# Tuning a nanobody against a Bradyrhizobium helix-turn-helix protein

The nanobody covered a patch on a helix-turn-helix protein from Bradyrhizobium: a largely basic helix bearing an exposed leucine, a short loop, and the acidic face of the next helix.

Target sequence: MRPRKPAYTLRLLARNVRERRLRKSWTQYDLADETGLRQALVSQVEAEKANPTLRSLHRIASALGVQVAELLLPQGTVLARGTKPAARGGGKKSTKKAGSPAKSRPR

Starting nanobody: QVQLVESGGGLVQPGGSLRLSCAASGFTISDRVMSWVRQAPGEGFEWVSSITPNGNVYDGDSAKGRFTTSRDDAKNTLYLQMSNLQPEDTGVYYCATQGPGSGGGRRASWGQGTQVTVSS

In silico complex, binder last:
Amino acid sequence: MRPRKPAYTLRLLARNVRERRLRKSWTQYDLADETGLRQALVSQVEAEKANPTLRSLHRIASALGVQVAELLLPQGTVLARGTKPAARGGGKKSTKKAGSPAKSRPR
Amino acid sequence: QVQLVESGGGLVQPGGSLRLSCAASGFTISDRVMSWVRQAPGEGFEWVSSITPNGNVYDGDSAKGRFTTSRDDAKNTLYLQMSNLQPEDTGVYYCATQGPGSGGGRRASWGQGTQVTVSS
């Protein structure tokens, strides 16, 4: 396998961040607010123009409910064990959460 | 206060078309990111598309080339035009948004969904 170029990794990051943000119906400002990062940084990440620090990537991943590795790999890449909770994406019990403005924890 | 009501689902044959609507109240849809999300029987939620306040539409893999997302700001209504439907498109379709809620966080708002069934 050939090593990936930095530009390719930045493109994956941008696509992953944008799609996962939009899956939450968040604007870039919403993501910036949730992460404590500046909106300009979020915008630059999604435009493939930022080289964010590892700490910034962790904040983004945490806000999006994913691991940093998921932001740096093609969509659909299966991560090793321990990263496969019974969560979303289907396969597991996906009943019941329809509009359940939940309960156990506020969003 | 915020309410989303999906409609327009039904039973269609493969290759058919449907237009889903999502009537919103309690907020102005052009101020938010609005999304379509679906859930097939026994599966998790799959993102279908989003439209941003500026009117840009982003499609998930399942929507590209077949589904068109739009909104009518005068009616405060989001639409999903689906064409060339296949059995894999069967599921409950929801519209969703985030916005300020009571209590100071971003709250997800979802409608109750509309059933789309594609079978021969």

All structures and outcomes here were computed, and none was measured. Numbering runs sequentially along each chain, without an antibody scheme.

Initially, binder V33, S35 and Q98 met the target around its S25 loop, while binder W47, S50 and Y58 surrounded target L22. Binder R106 reached the acidic helix. Each variant was built from and compared with the parent sequence, the best design up to that point.

## 1. S102R

S102R left predicted binding about the same. This CDR3 position made no lasting contact with the target as either serine or arginine. Although the pose shifted, the added charge found no partner, and the substitution was not kept.

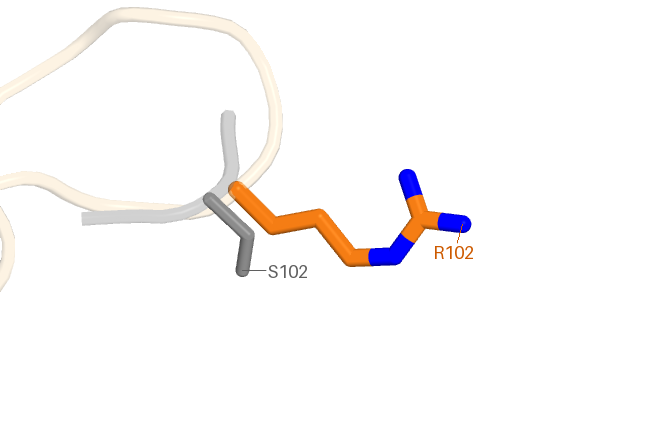
S102R, with the old side chain gray and the new one orange; target residues, blue in other close-ups, are too distant to be drawn. Dashes in these pictures mark polar contacts in a single prediction; only those that persist from model to model count as bonds in the text.

## 2. T52I/Q98E/G101R

The T52I/Q98E/G101R variant greatly underperformed in silico. In the parent sequence, CDR3 residue Q98 hydrogen-bonded to the target's K24 backbone and lay against S25 and W26. Binder T52 only grazed target L22, and G101 had no stable contact. The variant could not be placed reliably. Glutamate lacks glutamine's hydrogen-bond donor, which may have mattered, but no single substitution could be blamed.

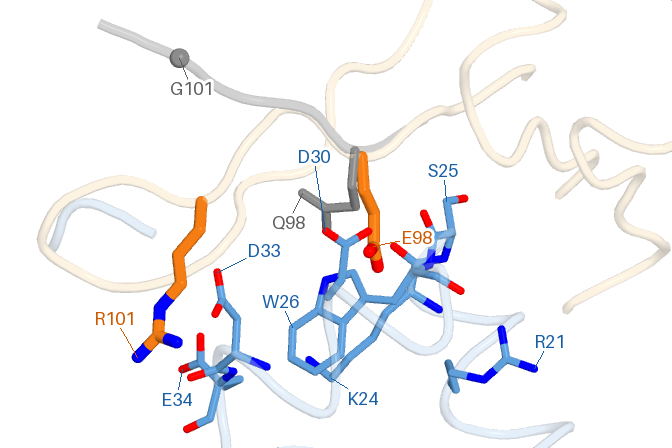
Q98E and G101R overlaid on the parent pose, near target K24, S25, W26, D30, D33 and E34.

## 3. V33A/Y58I/R106K

With V33A/Y58I/R106K, predicted binding was much weaker. Binder V33 had nestled against target L22, S25, W26 and T27, Y58 had covered target R18 and L22, and R106 had formed salt bridges with target D30, D33 and E34. No dependable pose emerged. Trimming the packing side chains while losing arginine's broad guanidinium group plausibly loosened the whole site, though the effects could not be separated.

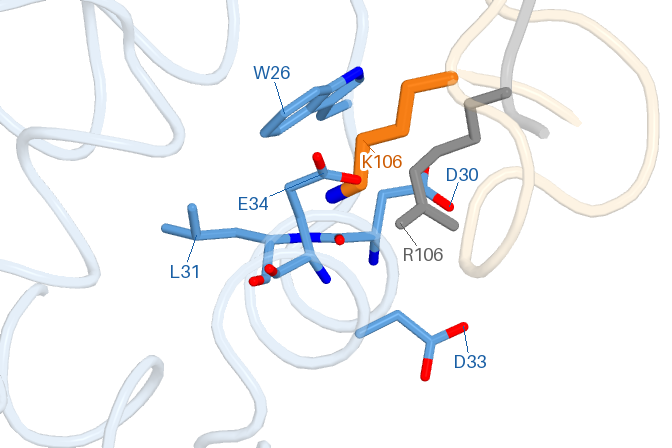
R106K superimposed on the parent pose, with target W26, D30, L31, D33 and E34.

## 4. R106G

R106G was predicted to weaken binding. Besides its salt bridges, this CDR3 arginine had rested against target W26 and hydrogen-bonded to the D30 backbone. Glycine offers neither the charge nor the reach, which probably explained the loss, although the variant's placement was uncertain.

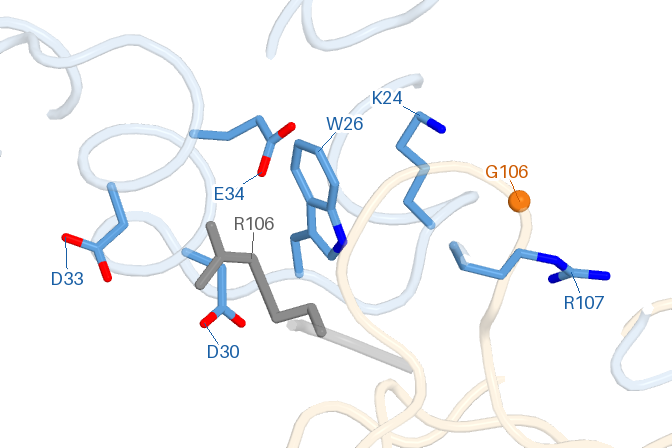
R106G laid onto the parent pose, with target residues including W26, D30, D33 and E34.

## 5. T97S

The T97S variant underperformed in silico. Binder T97, at the base of CDR3, had only brushed target S25, and the serine version gave no reliable pose. So slight a contact did not explain the result; threonine's methyl group may have helped support the binder's loop.

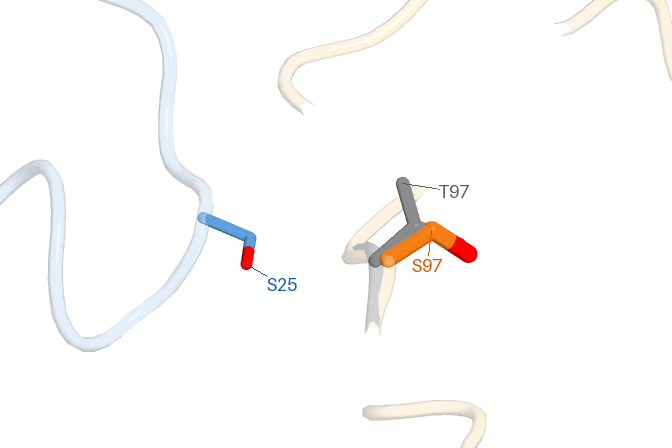
T97S overlaid on the parent pose beside target S25.

## 6. V33T/S50D/A96V

V33T/S50D/A96V was predicted to impair binding severely. CDR2 residue S50 had sat against target L22 and hydrogen-bonded to its backbone, while binder A96 scarcely reached target S25. Aspartate may have put a charge in a poorly hydrated spot, and threonine made V33's nonpolar surface partly polar. Without a trustworthy pose, the share of each substitution stayed unknown.

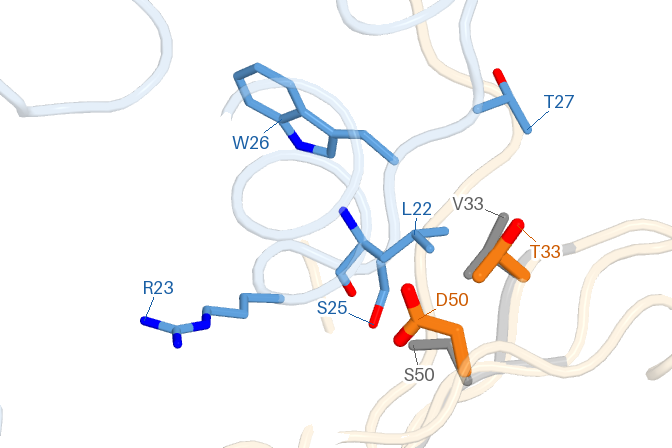
V33T and S50D laid onto the parent pose, with target L22, R23, S25, W26 and T27.

## 7. V33I

Predicted binding was weaker with V33I. This CDR1 valine fitted between target L22 and the loop from S25 to T27. Isoleucine is just one methylene larger, so the result suggested little spare room, although no convincing pose was available to show crowding.

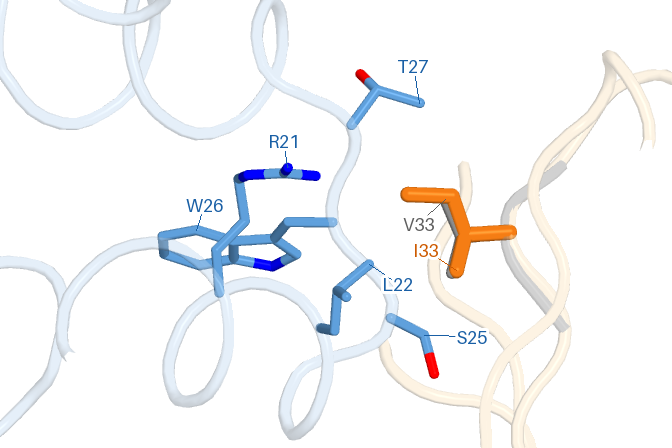
V33I superimposed on the parent pose, among target R21, L22, S25, W26 and T27.

## 8. S50I

S50I underperformed in silico by a wide margin. Isoleucine removed the hydroxyl that had bonded to the target's L22 backbone and added branched bulk. The complex could not be modelled with confidence, but a hydrophobic neighbour for the leucine apparently could not replace a small polar one. The starting design remained the parent sequence.

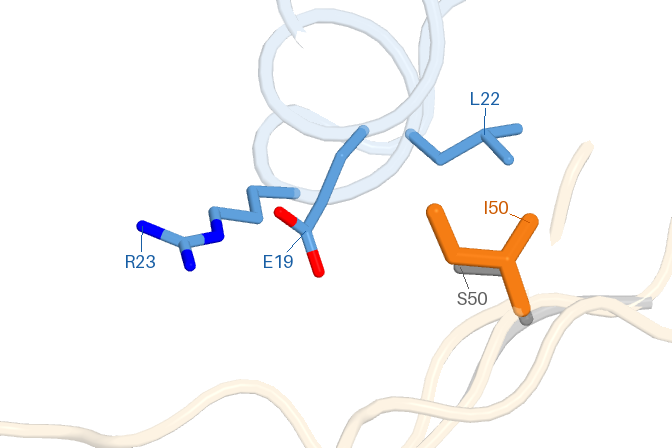
S50I overlaid on the parent pose, with target E19, L22 and R23.

## 9. G101R

G101R was predicted to strengthen binding. Where glycine had made no lasting contact, the CDR3 arginine formed a salt bridge with target E34 in a shifted pose. Its long, positive side chain appeared well suited to the acidic helix. The same substitution had been part of variant 2, suggesting that the loss there arose from its companions or from the combination. This variant became the parent sequence.

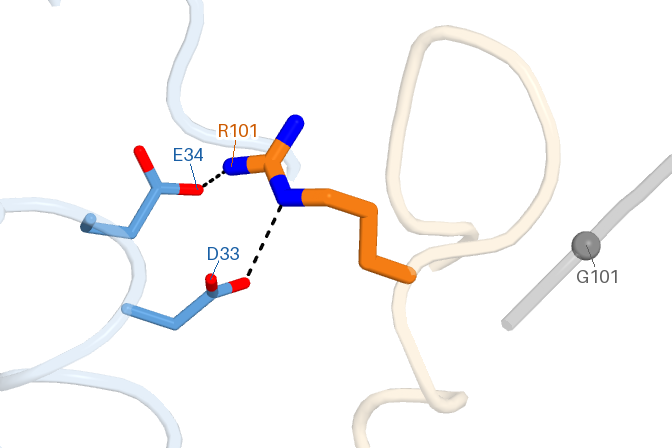
G101R with target D33 and E34, the earlier binder laid onto the new pose.

## 10. S50Q

S50Q made predicted binding far weaker. Glutamine can donate a hydrogen bond, as serine had to the target's L22 backbone, yet the variant had no reliable pose. Taken with S50I, this pointed to size as a likely constraint, since polar and nonpolar replacements were both larger and both fared badly.

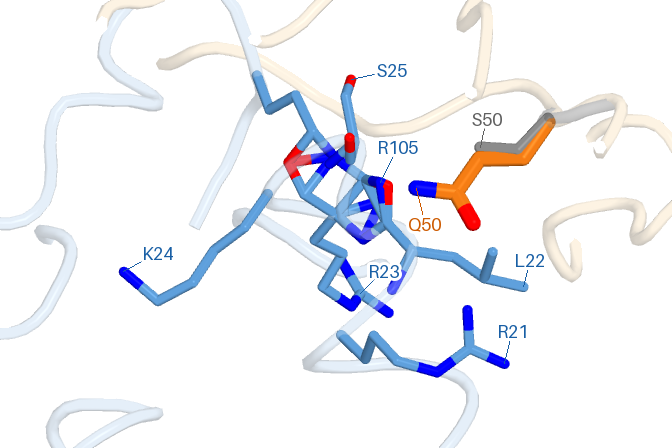
S50Q laid onto the parent pose, with target R21 through S25 and R105.

## 11. P53V

The P53V variant performed about as well as the parent sequence in silico. The CDR2 proline had leaned on target T27, whereas valine only skimmed it after the pose moved. Proline's ring therefore seemed dispensable, but valine offered no advantage and was not adopted.

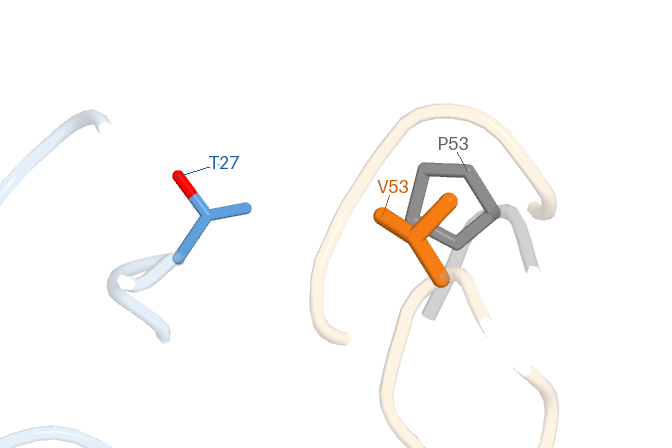
P53V beside target T27.

## 12. P53E

P53E was predicted to improve binding. Glutamate kept the packing against target T27 that valine had largely given up. As the pose shifted, binder Q98 regained the hydrogen bond to the target's K24 backbone seen at the start, while binder W47 lost its packing against target L22. The glutamate formed no salt bridge, so the benefit may have come from how the binder was seated. P53E joined G101R in the parent sequence.

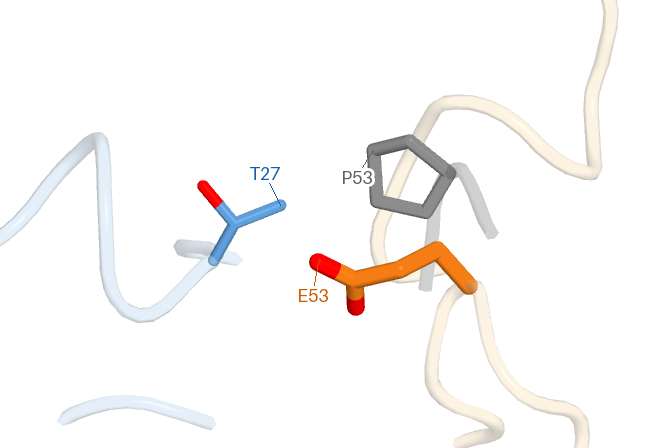
P53E beside target T27.

## 13. I29F/Q98G/S102R

Predicted binding was stronger with I29F/Q98G/S102R. Binder position 98 exchanged glutamine's packing and its bond to target K24 for a backbone-to-backbone hydrogen bond with target S25. Binder positions 29 and 102 had no stable target contact before or after. The pose moved, and the unchanged CDR1 residue R32 gained a salt bridge with target D30.

Glycine may have let the main chain approach the target loop more closely, but no variant isolated its effect. All three substitutions were carried forward.

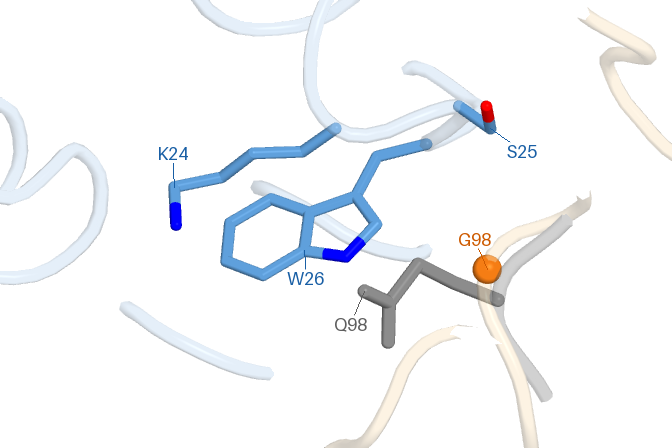
Q98G with target K24, S25 and W26, the earlier binder laid onto the new pose.

## 14. V33I

In the updated parent sequence, V33I was predicted to weaken binding sharply. Isoleucine still touched target L22, S25, W26 and T27, but the pose shifted, separating binder R32 from target D30 and binder E53 from target T27. Consistent with variant 7, the extra bulk seemed to displace the binder. A substitution can keep its own contacts while costing its neighbours theirs.

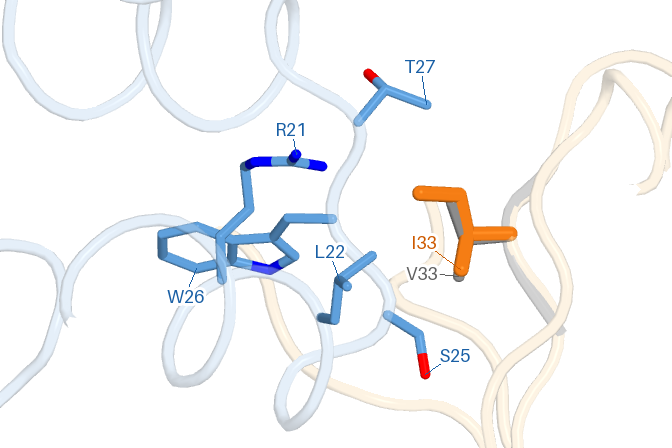
V33I among target R21, L22, S25, W26 and T27, the earlier binder laid onto the new pose.

## 15. R32T

R32T underperformed heavily in silico. Threonine is short and neutral, so it could not reproduce the salt bridge between binder R32 and target D30. No dependable pose was found, but the result suggested that this recently gained pairing had become an important anchor.

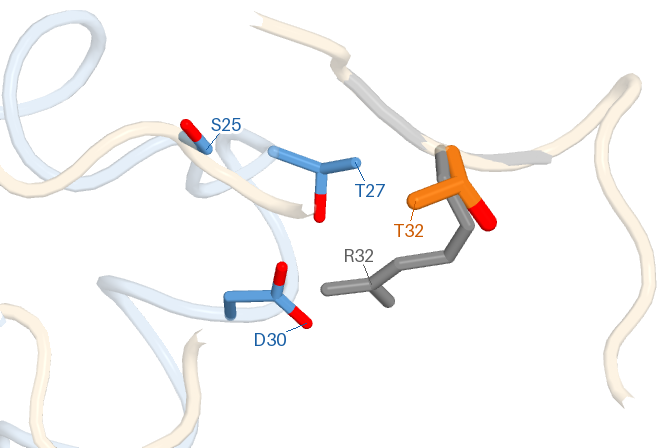
R32T overlaid on the parent pose, with target S25, T27 and D30.

## 16. T97L

With T97L, predicted binding was much weaker. Binder T97 still made only glancing contact with target S25, and the leucine variant could not be positioned reliably. The contacts again offered little explanation. Because smaller serine and larger leucine both lost ground, threonine's particular shape may have helped organize the base of CDR3.

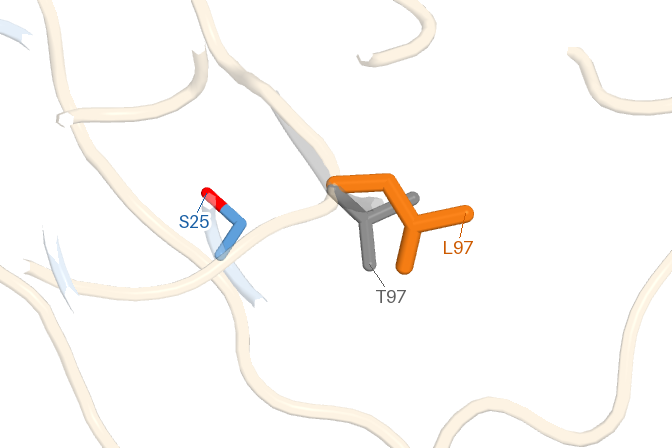
T97L superimposed on the parent pose beside target S25.

## 17. D31E

D31E had no appreciable effect on predicted binding. The pose shifted, but either acidic side chain at this CDR1 position only grazed target T27. Extra length seemed to matter little at the rim of the interface, and the parent sequence kept D31.

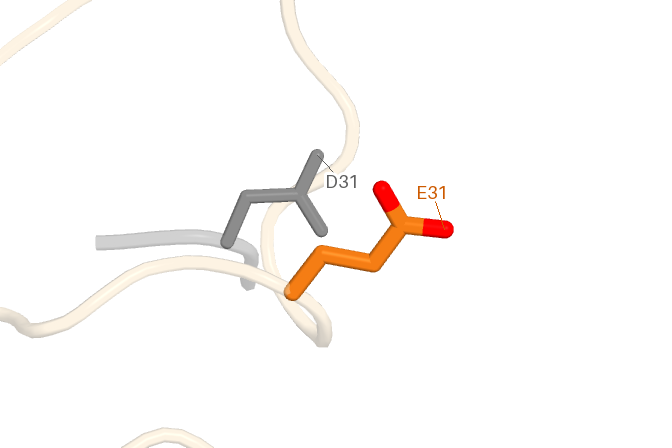
D31E, with no target residue near enough to be drawn.

## 18. S50N/E53I/Y58N

S50N/E53I/Y58N was predicted to impair binding greatly. It enlarged the serine beside target L22, replaced the glutamate against target T27, and removed the aromatic ring covering target R18 and L22. No reliable pose resulted. The loss matched the other changes at binder position 50, although any of these substitutions could have contributed, and none was kept.

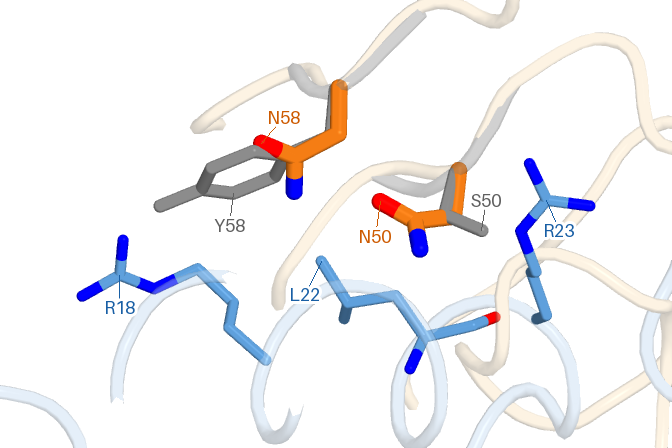
Y58N and S50N laid onto the parent pose, with target R18, L22 and R23.

## The resulting design and what the target favored

Variant 13 was the best overall, carrying I29F/P53E/Q98G/G101R/S102R relative to the start. It far outperformed the starting design in silico, and its interface was predicted with moderate confidence.

Final nanobody: QVQLVESGGGLVQPGGSLRLSCAASGFTFSDRVMSWVRQAPGEGFEWVSSITENGNVYDGDSAKGRFTTSRDDAKNTLYLQMSNLQPEDTGVYYCATGGPRRGGGRRASWGQGTQVTVSS

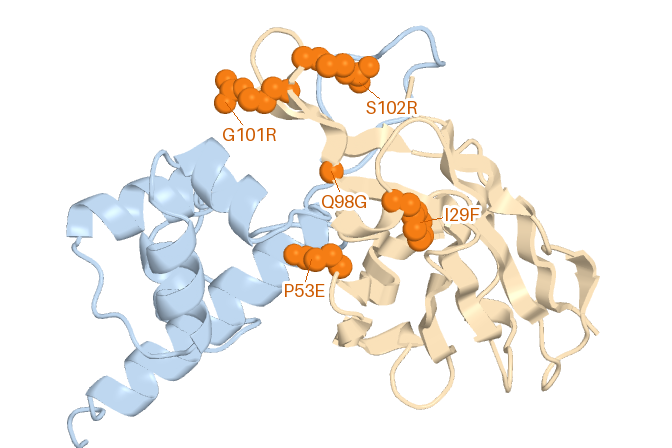
The whole final complex, with the target pale blue, the binder pale orange and side chains that differ from the start as orange spheres.

The predictions favored arginines facing the target's acidic helix: binder R32 paired with D30, R101 with E34, and R106 with D30, D33 and E34. Placement appeared to matter more than net charge, since arginine alone at binder position 102 found no partner and changed little.

Around target L22 and the adjoining loop, they favored a close fit from small side chains, with valine at binder position 33 and a hydrogen-bonding serine at 50. Glutamate was preferred at 53, and glycine at 98 belonged to the best combination. Binder S35 added hydrogen bonds, W47 and Y58 covered the basic helix, and framework F45 and W110 met the target's C-terminal tail, though none of these was tested individually.

The predictions argued against enlarging binder V33 or S50, replacing T97 with serine or leucine, or removing R32 or R106. Overall, they favored a compact, snug centre at the target's leucine and loop, flanked by long positive side chains reaching its acidic helix.